# A 63-residue minibinder against shikimate kinase, residue by residue

The binder covers a mostly nonpolar surface of shikimate kinase where helix, strand and loops meet: small side chains along the helices, an exposed aromatic ring, several prolines, and a few charges at the rim. The target comes from an Acidobacteriota bacterium, and the sequence shown may be one domain of it. The enzyme uses ATP to phosphorylate shikimate on the pathway to aromatic amino acids. Structures and binding outcomes here are all computed, and none of them is an experimental finding.

Target, shikimate kinase: MIPDRIFLVGFFGSGTDEVGRALADKIDRPLFSTDAVIEASARMPLAELYRKEGESSVRQRERRALVAVATGPPGVIVTGPGTFTDRGNRRTIQQSGVSVFIDASLEECLARAIERGQLRPDDESNERFTTLYEQRRPIYEEADLIVEPLGRPPEEIADEIVQRLEDRVWAEKLG

Starting binder: MEKEIEEFVKEVLDYLKKRLPPEAYEDFKNNPEMDYITRQMAKESPEKKESFMKGLVEQYGKR

Predicted structure:
Amino acid sequence: MIPDRIFLVGFFGSGTDEVGRALADKIDRPLFSTDAVIEASARMPLAELYRKEGESSVRQRERRALVAVATGPPGVIVTGPGTFTDRGNRRTIQQSGVSVFIDASLEECLARAIERGQLRPDDESNERFTTLYEQRRPIYEEADLIVEPLGRPPEEIADEIVQRLEDRVWAEKLG
Amino acid sequence: MEKEIEEFVKEVLDYLKKRLPPEAYEDFKNNPEMDYITRQMAKESPEKKESFMKGLVEQYGKR
Repeated sequence: MIPDRIFLVGFFGSGTDEVGRALADKIDRPLFSTDAVIEASARMPLAELYRKEGESSVRQRERRALVAVATGPPGVIVTGPGTFTDRGNRRTIQQSGVSVFIDASLEECLARAIERGQLRPDDESNERFTTLYEQRRPIYEEADLIVEPLGRPPEEIADEIVQRLEDRVWAEKLG
Repeated sequence: MEKEIEEFVKEVLDYLKKRLPPEAYEDFKNNPEMDYITRQMAKESPEKKESFMKGLVEQYGKR
């Protein structure tokens, strides 16, 4: 009924972690984070990995982490903000499960990123963040489902995801 | 706890060794991403753990 694997995608600060935890609890499935897979296999924090090995190496590790979760047990998978921007990764996700874009507003993403210390609160950093948000949003829109947080708590967003996944299964059976 | 996780990892490896060709077993054993995923499954219910191990046999046995 509910797909085996549900991938959450979204920009920095979109809240995919919180929604993923709420969803996993609600449907009683394990929660996997591709960033956690990368960090465990590399034996270092992601930020340090970027610094030491560069973006190209991190992208390669993201692909390996994604393949591992995509071929692993049923679960809710939270992906990093760069994962879905890779065409090969989108294909892997499409072939193994259903993707859900957590379409948080730019304002929500900015506020959360600053609060978490992931973005300096200065004009230059805000401009780069905004530019990247706008560049990536059309890509995330390729996800199977698009869900807007609208300031709701993660549990309510997870409720909507479950309902829409169930409706999708029924529509496919009738179609 | 760490001891329970290590016990499950060993259980998975023993289970797969009995059921996979040696090359496929080594591919799984030497995969650090799958090692992490296996460790995350250690805290799941016995039913989910069994399903996970059976799924691995199907996944790696089709090589």

In the starting model, the binder's third helix does most of the work. Its Pro32, Glu33 and Tyr36 lie along target residues Ala36, Val37, Ala40, Ser41 and Ala68, with Glu33 also in a salt bridge to target Arg64. Ile37, Gln40 and Met41 face target Phe32, Pro30 and Pro73. On the fourth helix, Lys48 pairs with target Asp28, Phe52 meets Pro73, and Gln59 reaches Thr71. Each round below starts from the incumbent, the best design so far.

1. The first substitution is E33L. Glu33 touches target Val37 and Ala68 and forms the salt bridge with Arg64. It would seem that E33L leaves predicted affinity for the target much lower, so the incumbent stays. The model gives no dependable placement for Leu33, so its contacts cannot be read. Leucine is nonpolar and cannot pair with Arg64, which probably contributes to the loss.

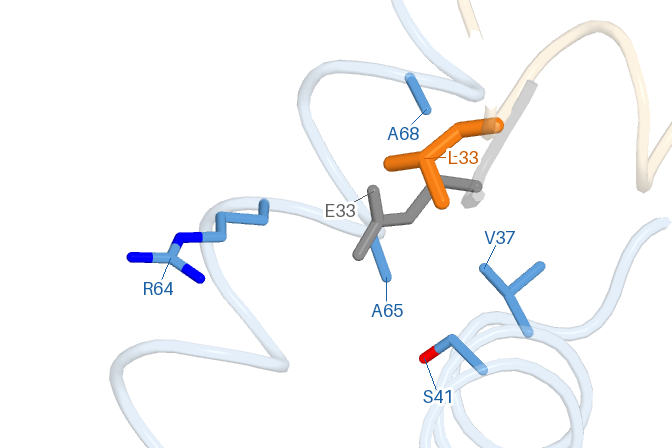
Close-up of E33L with target residues Val37, Ser41, Arg64, Ala65 and Ala68; the old side chain is gray, the new one orange and the target blue. Throughout, dashed lines are the polar contacts of just the one model drawn; the text follows the consensus of the predictions, so the two can differ.

2. Y36L replaces a tyrosine that lies against target Ala36, Val37 and Ala40. Once Y36L is made, the predicted interaction with the target is severely undermined, and the incumbent is kept. Leu36 cannot be placed with confidence. Leucine has neither the aromatic ring nor the hydroxyl, and the likely cost is lost coverage of this small-residue surface.

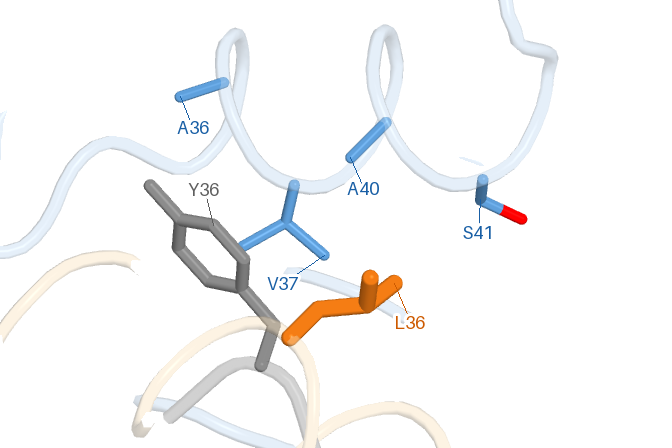
Close-up of Y36L beside target residues Ala36, Val37, Ala40 and Ser41.

3. I37V/M41I changes two neighbors on the third helix. Ile37 contacts target Phe32, Ala68, Val69 and Pro73, while Met41 contacts Pro30 and Pro73. Entry for I37V/M41I; relative to the incumbent, predicted binding deteriorates sharply, and the pair is dropped. Neither new side chain has a trustworthy position. Valine is smaller than isoleucine and may fill the site less well, but the round cannot separate the two changes.

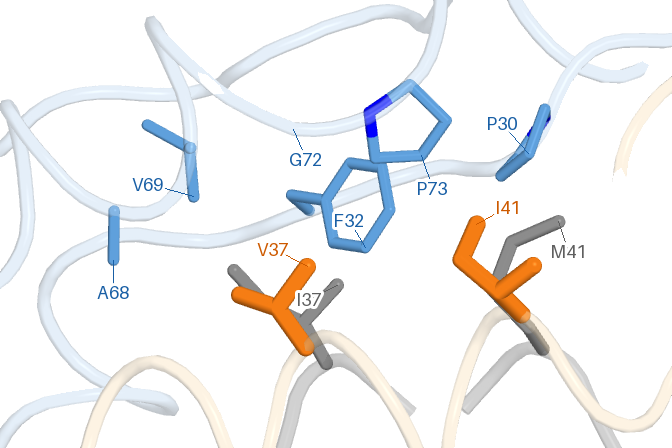
Close-up of I37V/M41I with target residues Pro30, Phe32, Ala68, Val69, Gly72 and Pro73.

4. E33D returns to Glu33, with its contacts to target Val37 and Ala68 and its salt bridge to Arg64. Predicted affinity for the E33D variant goes down, by a large margin, and the incumbent stands. The modelled position of Asp33 is too uncertain to interpret. Aspartate keeps the negative charge but is shorter, which suggests that charge alone is not enough here.

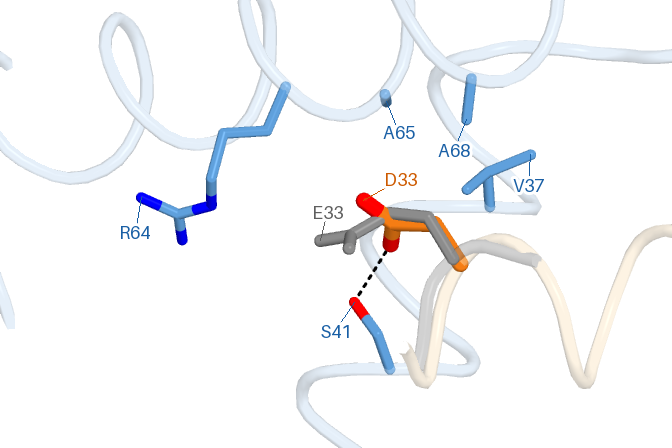
Close-up of E33D with target residues Val37, Ser41, Arg64, Ala65 and Ala68.

5. I37M/M41W revisits the pair that covers target Phe32, Ala68, Val69 and Pro73 (Ile37) and Pro30 and Pro73 (Met41). It would seem that I37M/M41W leaves predicted affinity far lower, and the incumbent is retained. The model does not settle on a reliable arrangement for either residue. Tryptophan is much bulkier than methionine and may not fit, though Met37 could equally be at fault.

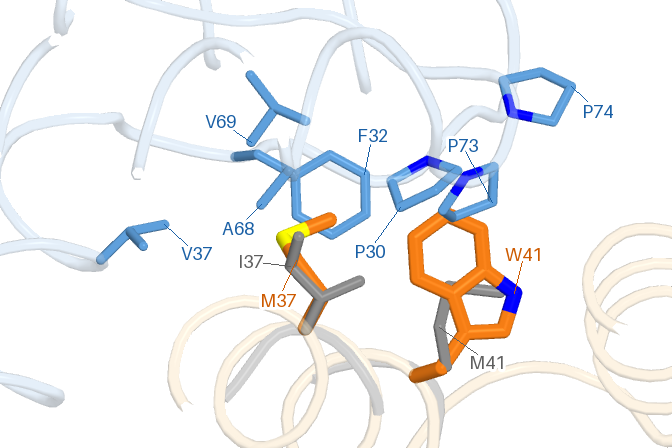
Close-up of I37M/M41W, laid onto the earlier design's pose, with target residues Pro30, Phe32, Val37, Ala68, Val69, Pro73 and Pro74.

6. I37Y changes Ile37 alone, the residue set against target Phe32, Ala68, Val69 and Pro73. Once I37Y is made, the predicted interaction is badly undermined, and the incumbent carries on. No firm contacts can be assigned to Tyr37. Tyrosine is larger and more polar than isoleucine, and the likely problem is that this site has no room for it.

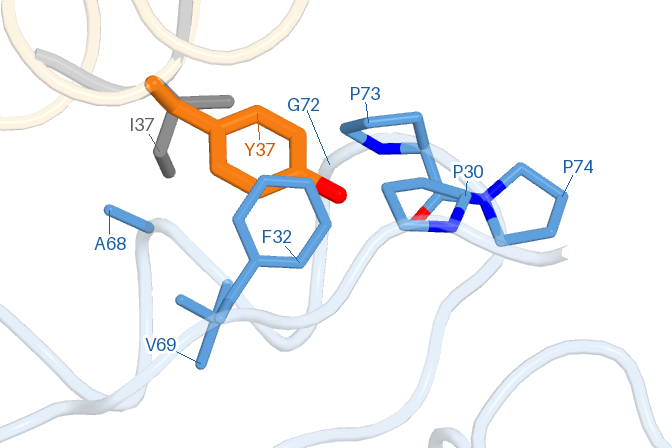
Close-up of I37Y, laid onto the earlier design's pose, with target residues Pro30, Phe32, Ala68, Val69, Gly72, Pro73 and Pro74.

7. E33S/Q59L pairs a change at Glu33, the partner of target Arg64 and neighbor of Val37 and Ala68, with one at Gln59, which touches and hydrogen-bonds to target Thr71. Entry for E33S/Q59L; relative to the incumbent, predicted binding deteriorates heavily, and neither change is kept. Both new residues lack a confident placement. Serine is short and uncharged, and leucine cannot hydrogen-bond through its side chain, so either could contribute.

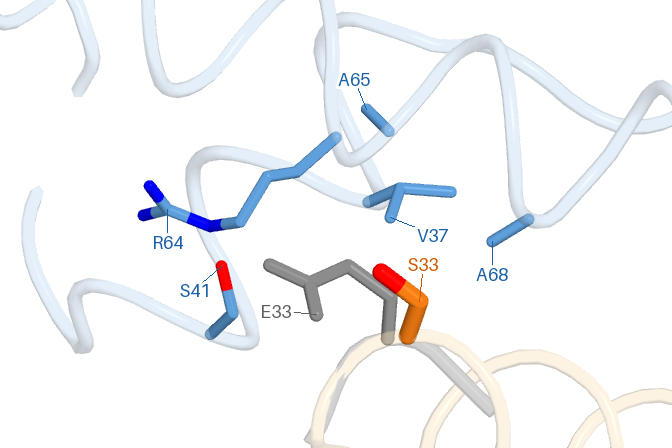
Close-up of E33S, laid onto the earlier design's pose, with target residues Val37, Ser41, Arg64, Ala65 and Ala68.

8. E33Q/Q59L keeps the same leucine but puts glutamine at position 33, again replacing the salt bridge to target Arg64 and the hydrogen bond to Thr71. Predicted affinity for the E33Q/Q59L variant goes down, again by a wide margin, and the incumbent remains. The contacts of Gln33 and Leu59 are unresolved. Glutamine matches glutamate in length but has no charge, so losing the ion pair is a plausible factor, with Leu59 a possible second one.

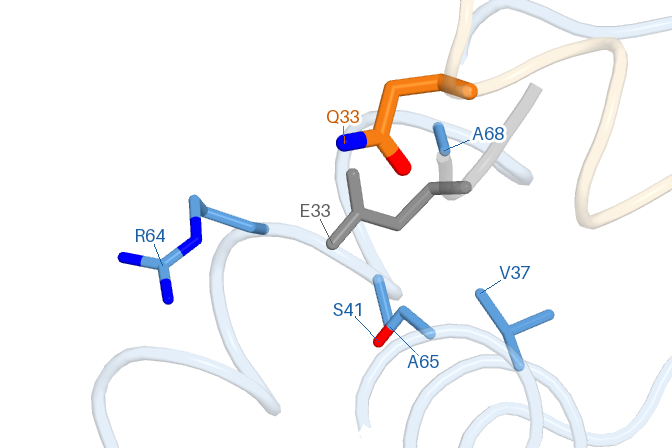
Close-up of E33Q with target residues Val37, Ser41, Arg64, Ala65 and Ala68.

9. P32S/E33Q combines Gln33 with a change at Pro32, which rests against target Ser41; Glu33 has its usual contacts with Val37, Ala68 and Arg64. It would seem that P32S/E33Q leaves predicted affinity lower, a plain loss, and the incumbent stays. Here the contacts can be read. Ser32 has no steady hold on the target, Gln33 keeps only Ala68, and the binder shifts. Tyr36 trades Ala36 and Val37 for Ser41, and Ile37 loses Pro73, while Lys48 gains a salt bridge with target Asp25 and Phe52 reaches Phe32. The missing charge at position 33 probably matters, but the effect of Ser32 is not isolated.

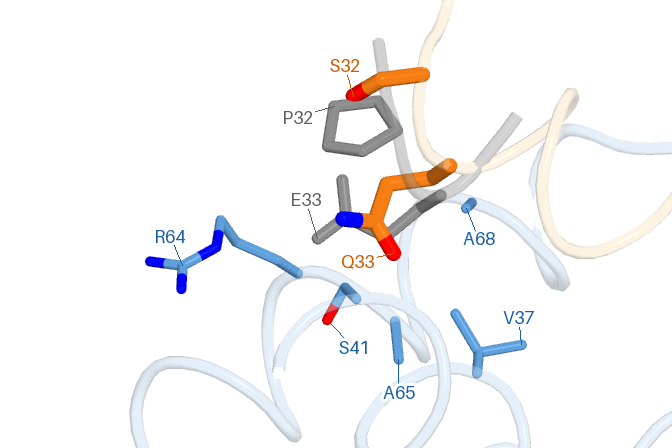
Close-up of P32S/E33Q with target residues Val37, Ser41, Arg64, Ala65 and Ala68.

10. Q59T changes only Gln59, which touches and hydrogen-bonds to target Thr71. Once Q59T is made, the predicted interaction with the target is strengthened, a plain gain, and the variant becomes the incumbent. Thr59 still touches Thr71 but without the hydrogen bond, while Glu33 gains contact and a hydrogen bond with target Ser41. The smaller threonine may simply sit more easily here, though the local contacts alone do not explain the gain.

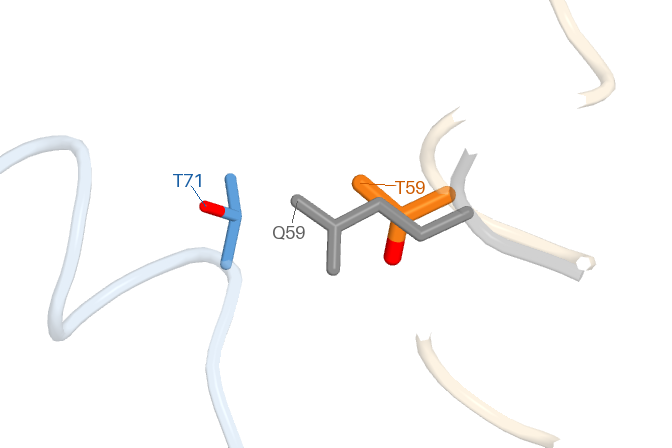
Close-up of Q59T with target residue Thr71.

11. M41H/E44F alters Met41, in contact with target Pro30 and Pro73, and Glu44, in contact with Pro30. Entry for M41H/E44F; relative to the incumbent, predicted binding deteriorates greatly, and both changes are discarded. The model cannot place either new side chain securely. Histidine is more polar than methionine and may suit the prolines less well, but Phe44 could also be responsible.

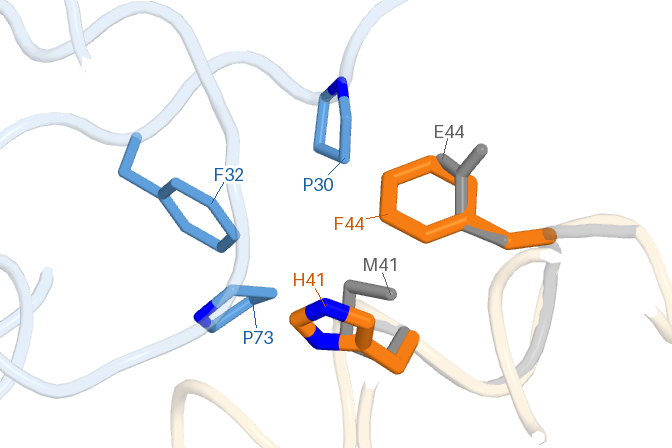
Close-up of M41H/E44F, laid onto the earlier design's pose, with target residues Pro30, Phe32 and Pro73.

12. M41Q/T59Y changes Met41, which covers target Pro30 and Pro73, and the recently adopted Thr59, which touches Thr71. Predicted affinity for the M41Q/T59Y variant goes down, by a large amount, and the incumbent holds. Neither Gln41 nor Tyr59 has a position worth interpreting. Glutamine brings polarity to a nonpolar contact and tyrosine brings bulk; the round does not show which costs more.

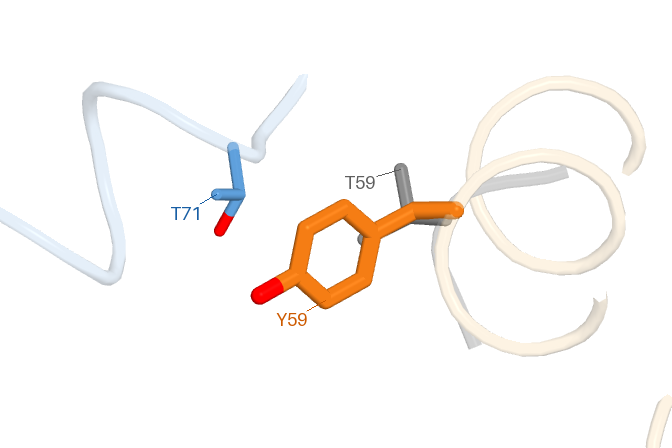
Close-up of T59Y, laid onto the earlier design's pose, with target residue Thr71.

13. E44V/F52Y acts on Glu44, which touches target Pro30, and on Phe52, which touches Pro73. It would seem that E44V/F52Y leaves predicted affinity higher, a plain improvement, and the double variant becomes the incumbent. Val44 now meets both Arg29 and Pro30, and Tyr52 keeps Pro73. Elsewhere, Tyr36 gains target Phe32 and a hydrogen bond to the backbone of Ser33, and Ser45 gains one to Asp28, while Glu33 loses its hydrogen bond to Ser41 and its contacts with Arg64 and Ala68. A nonpolar valine plausibly suits proline better than a charged glutamate does, but the two substitutions share the credit.

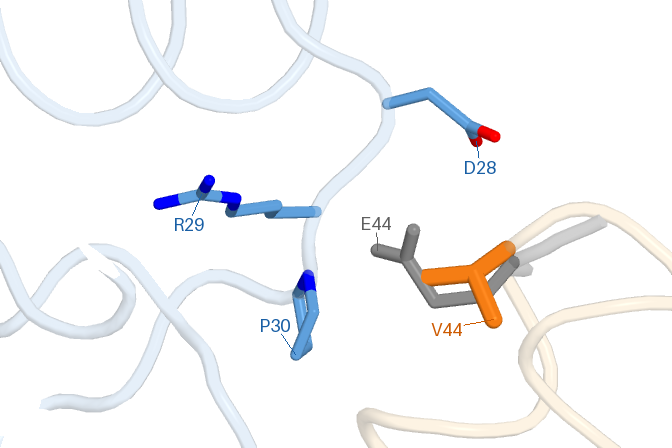
Close-up of E44V, with the old binder laid onto the new pose, and target residues Asp28, Arg29 and Pro30.

14. D27E/N31A lies outside the contact surface: neither Asp27, on the second helix, nor Asn31, in a loop, has a steady target contact. Once D27E/N31A is made, the predicted interaction is strengthened, again plainly, and the pair is carried forward in the new incumbent. Glu27 and Ala31 still do not touch the target. Tyr52, however, gains Pro30 and Pro74 and a hydrogen bond to the backbone of Pro74, while Glu33 loses Val37 and Ser41 and Met41 loses Pro30. Any effect must be indirect, and the contacts do not show how it arises.

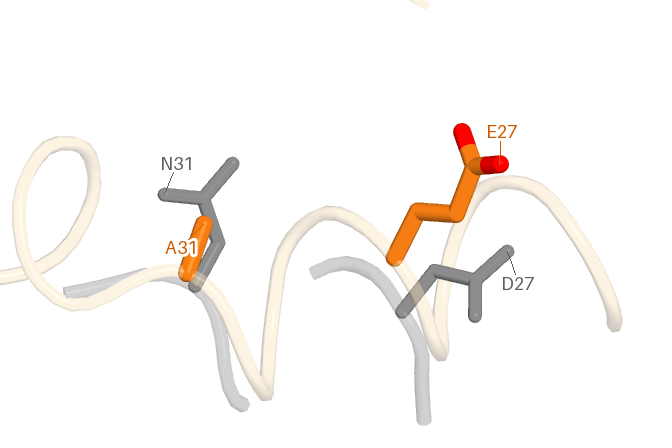
Close-up of D27E/N31A, where no target residue is close enough to be drawn.

15. V12T/A24V also changes residues away from the target, Val12 on the first helix and Ala24 on the second. Entry for V12T/A24V; relative to the incumbent, predicted binding deteriorates, a plain loss, and the incumbent stays. Thr12 and Val24 make no steady contact either. Tyr52 loses Pro30, Pro74 and its backbone hydrogen bond, Met41 regains Pro30, and Lys48 comes near the like charge of target Arg29. The loss of Tyr52's contacts fits the weaker prediction, but how such distant changes cause it is unclear.

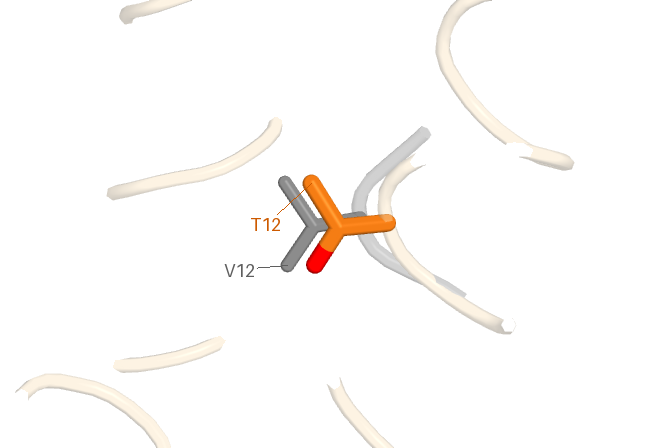
Close-up of V12T, where no target residue is close enough to be drawn.

16. Q40M/S45R replaces two hydrogen-bonding residues. Gln40 touches target Phe32 and bonds to the backbone of Leu31; Ser45 bonds to Asp28 through both its backbone and its side chain. Predicted affinity for the Q40M/S45R variant goes down, by a wide margin, and the incumbent is unchanged. Met40 finds no steady contact, Arg45 has only a marginal one with Asp28, and the binder shifts. Tyr36 loses Phe32 and its hydrogen bond to Ser33, and Val44 loses Arg29, despite small gains by Glu33, Tyr36 and Ile37 on the neighboring helices. Methionine's side chain cannot replace glutamine's hydrogen bond, a likely part of the loss; the share due to Arg45 is unknown.

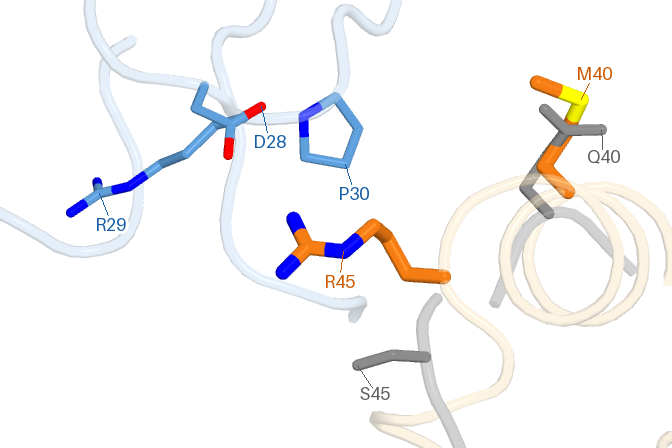
Close-up of Q40M/S45R, with the old binder laid onto the new pose, and target residues Asp28, Arg29 and Pro30.

The best design overall is the one from round 14, which carries D27E, N31A, E44V, F52Y and Q59T. It is predicted to bind far better than the starting binder, with a confidently modelled interface.

Final binder: MEKEIEEFVKEVLDYLKKRLPPEAYEEFKNAPEMDYITRQMAKVSPEKKESYMKGLVETYGKR

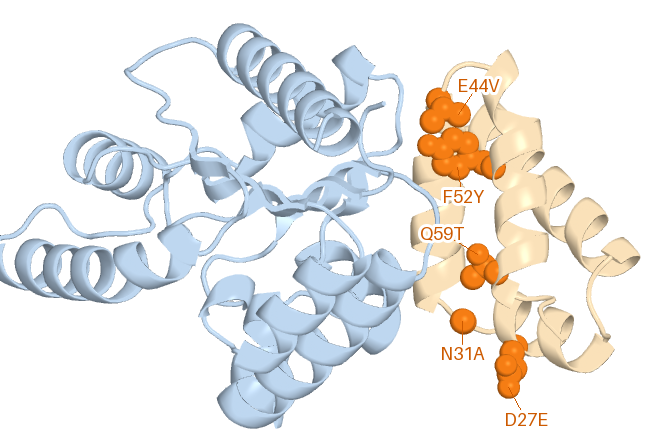
The whole final complex, with the target in pale blue, the binder in pale orange, and the side chains that differ from the start as orange spheres.

What this target wants, as far as the predictions go, is a snug third helix with well-placed hydrogen bonds at its edge. They favor tyrosine at position 36, where the ring covers target Phe32, Ala36 and Val37 and the side chain bonds to the backbone of Ser33; leucine fares far worse. They favor isoleucine at 37, against Phe32 and Pro73. Tyrosine alone fails there, and valine and methionine fail in company. Methionine at 41 is favored over isoleucine, tryptophan, histidine and glutamine, though each of those was tried with a partner.

At the rim, the predictions favor glutamine at 40 and serine at 45 for their hydrogen bonds to Leu31 and Asp28, with the caveat that the two were only changed together. Lys48, in a salt bridge with Asp28, was never varied and is best kept. Valine at 44 and tyrosine at 52 suit the proline-rich loops, again as a pair, whereas phenylalanine at 44 came with a losing partner. A small threonine at 59 is favored over glutamine; leucine and tyrosine appear only in losing combinations.

Position 33 calls for caution. Every replacement for glutamate does worse, alone or in combination, yet all were tested on the starting design, and Glu33 has no listed contact in the final one. Keeping it is the safer choice, though its role there is unclear. Substitutions far from the target can also move the prediction either way, so they deserve the same scrutiny as those at the interface. Above all, the predictions advise against swapping side chains on the third helix for ones of merely similar character: small differences in size, charge or polarity there are often costly.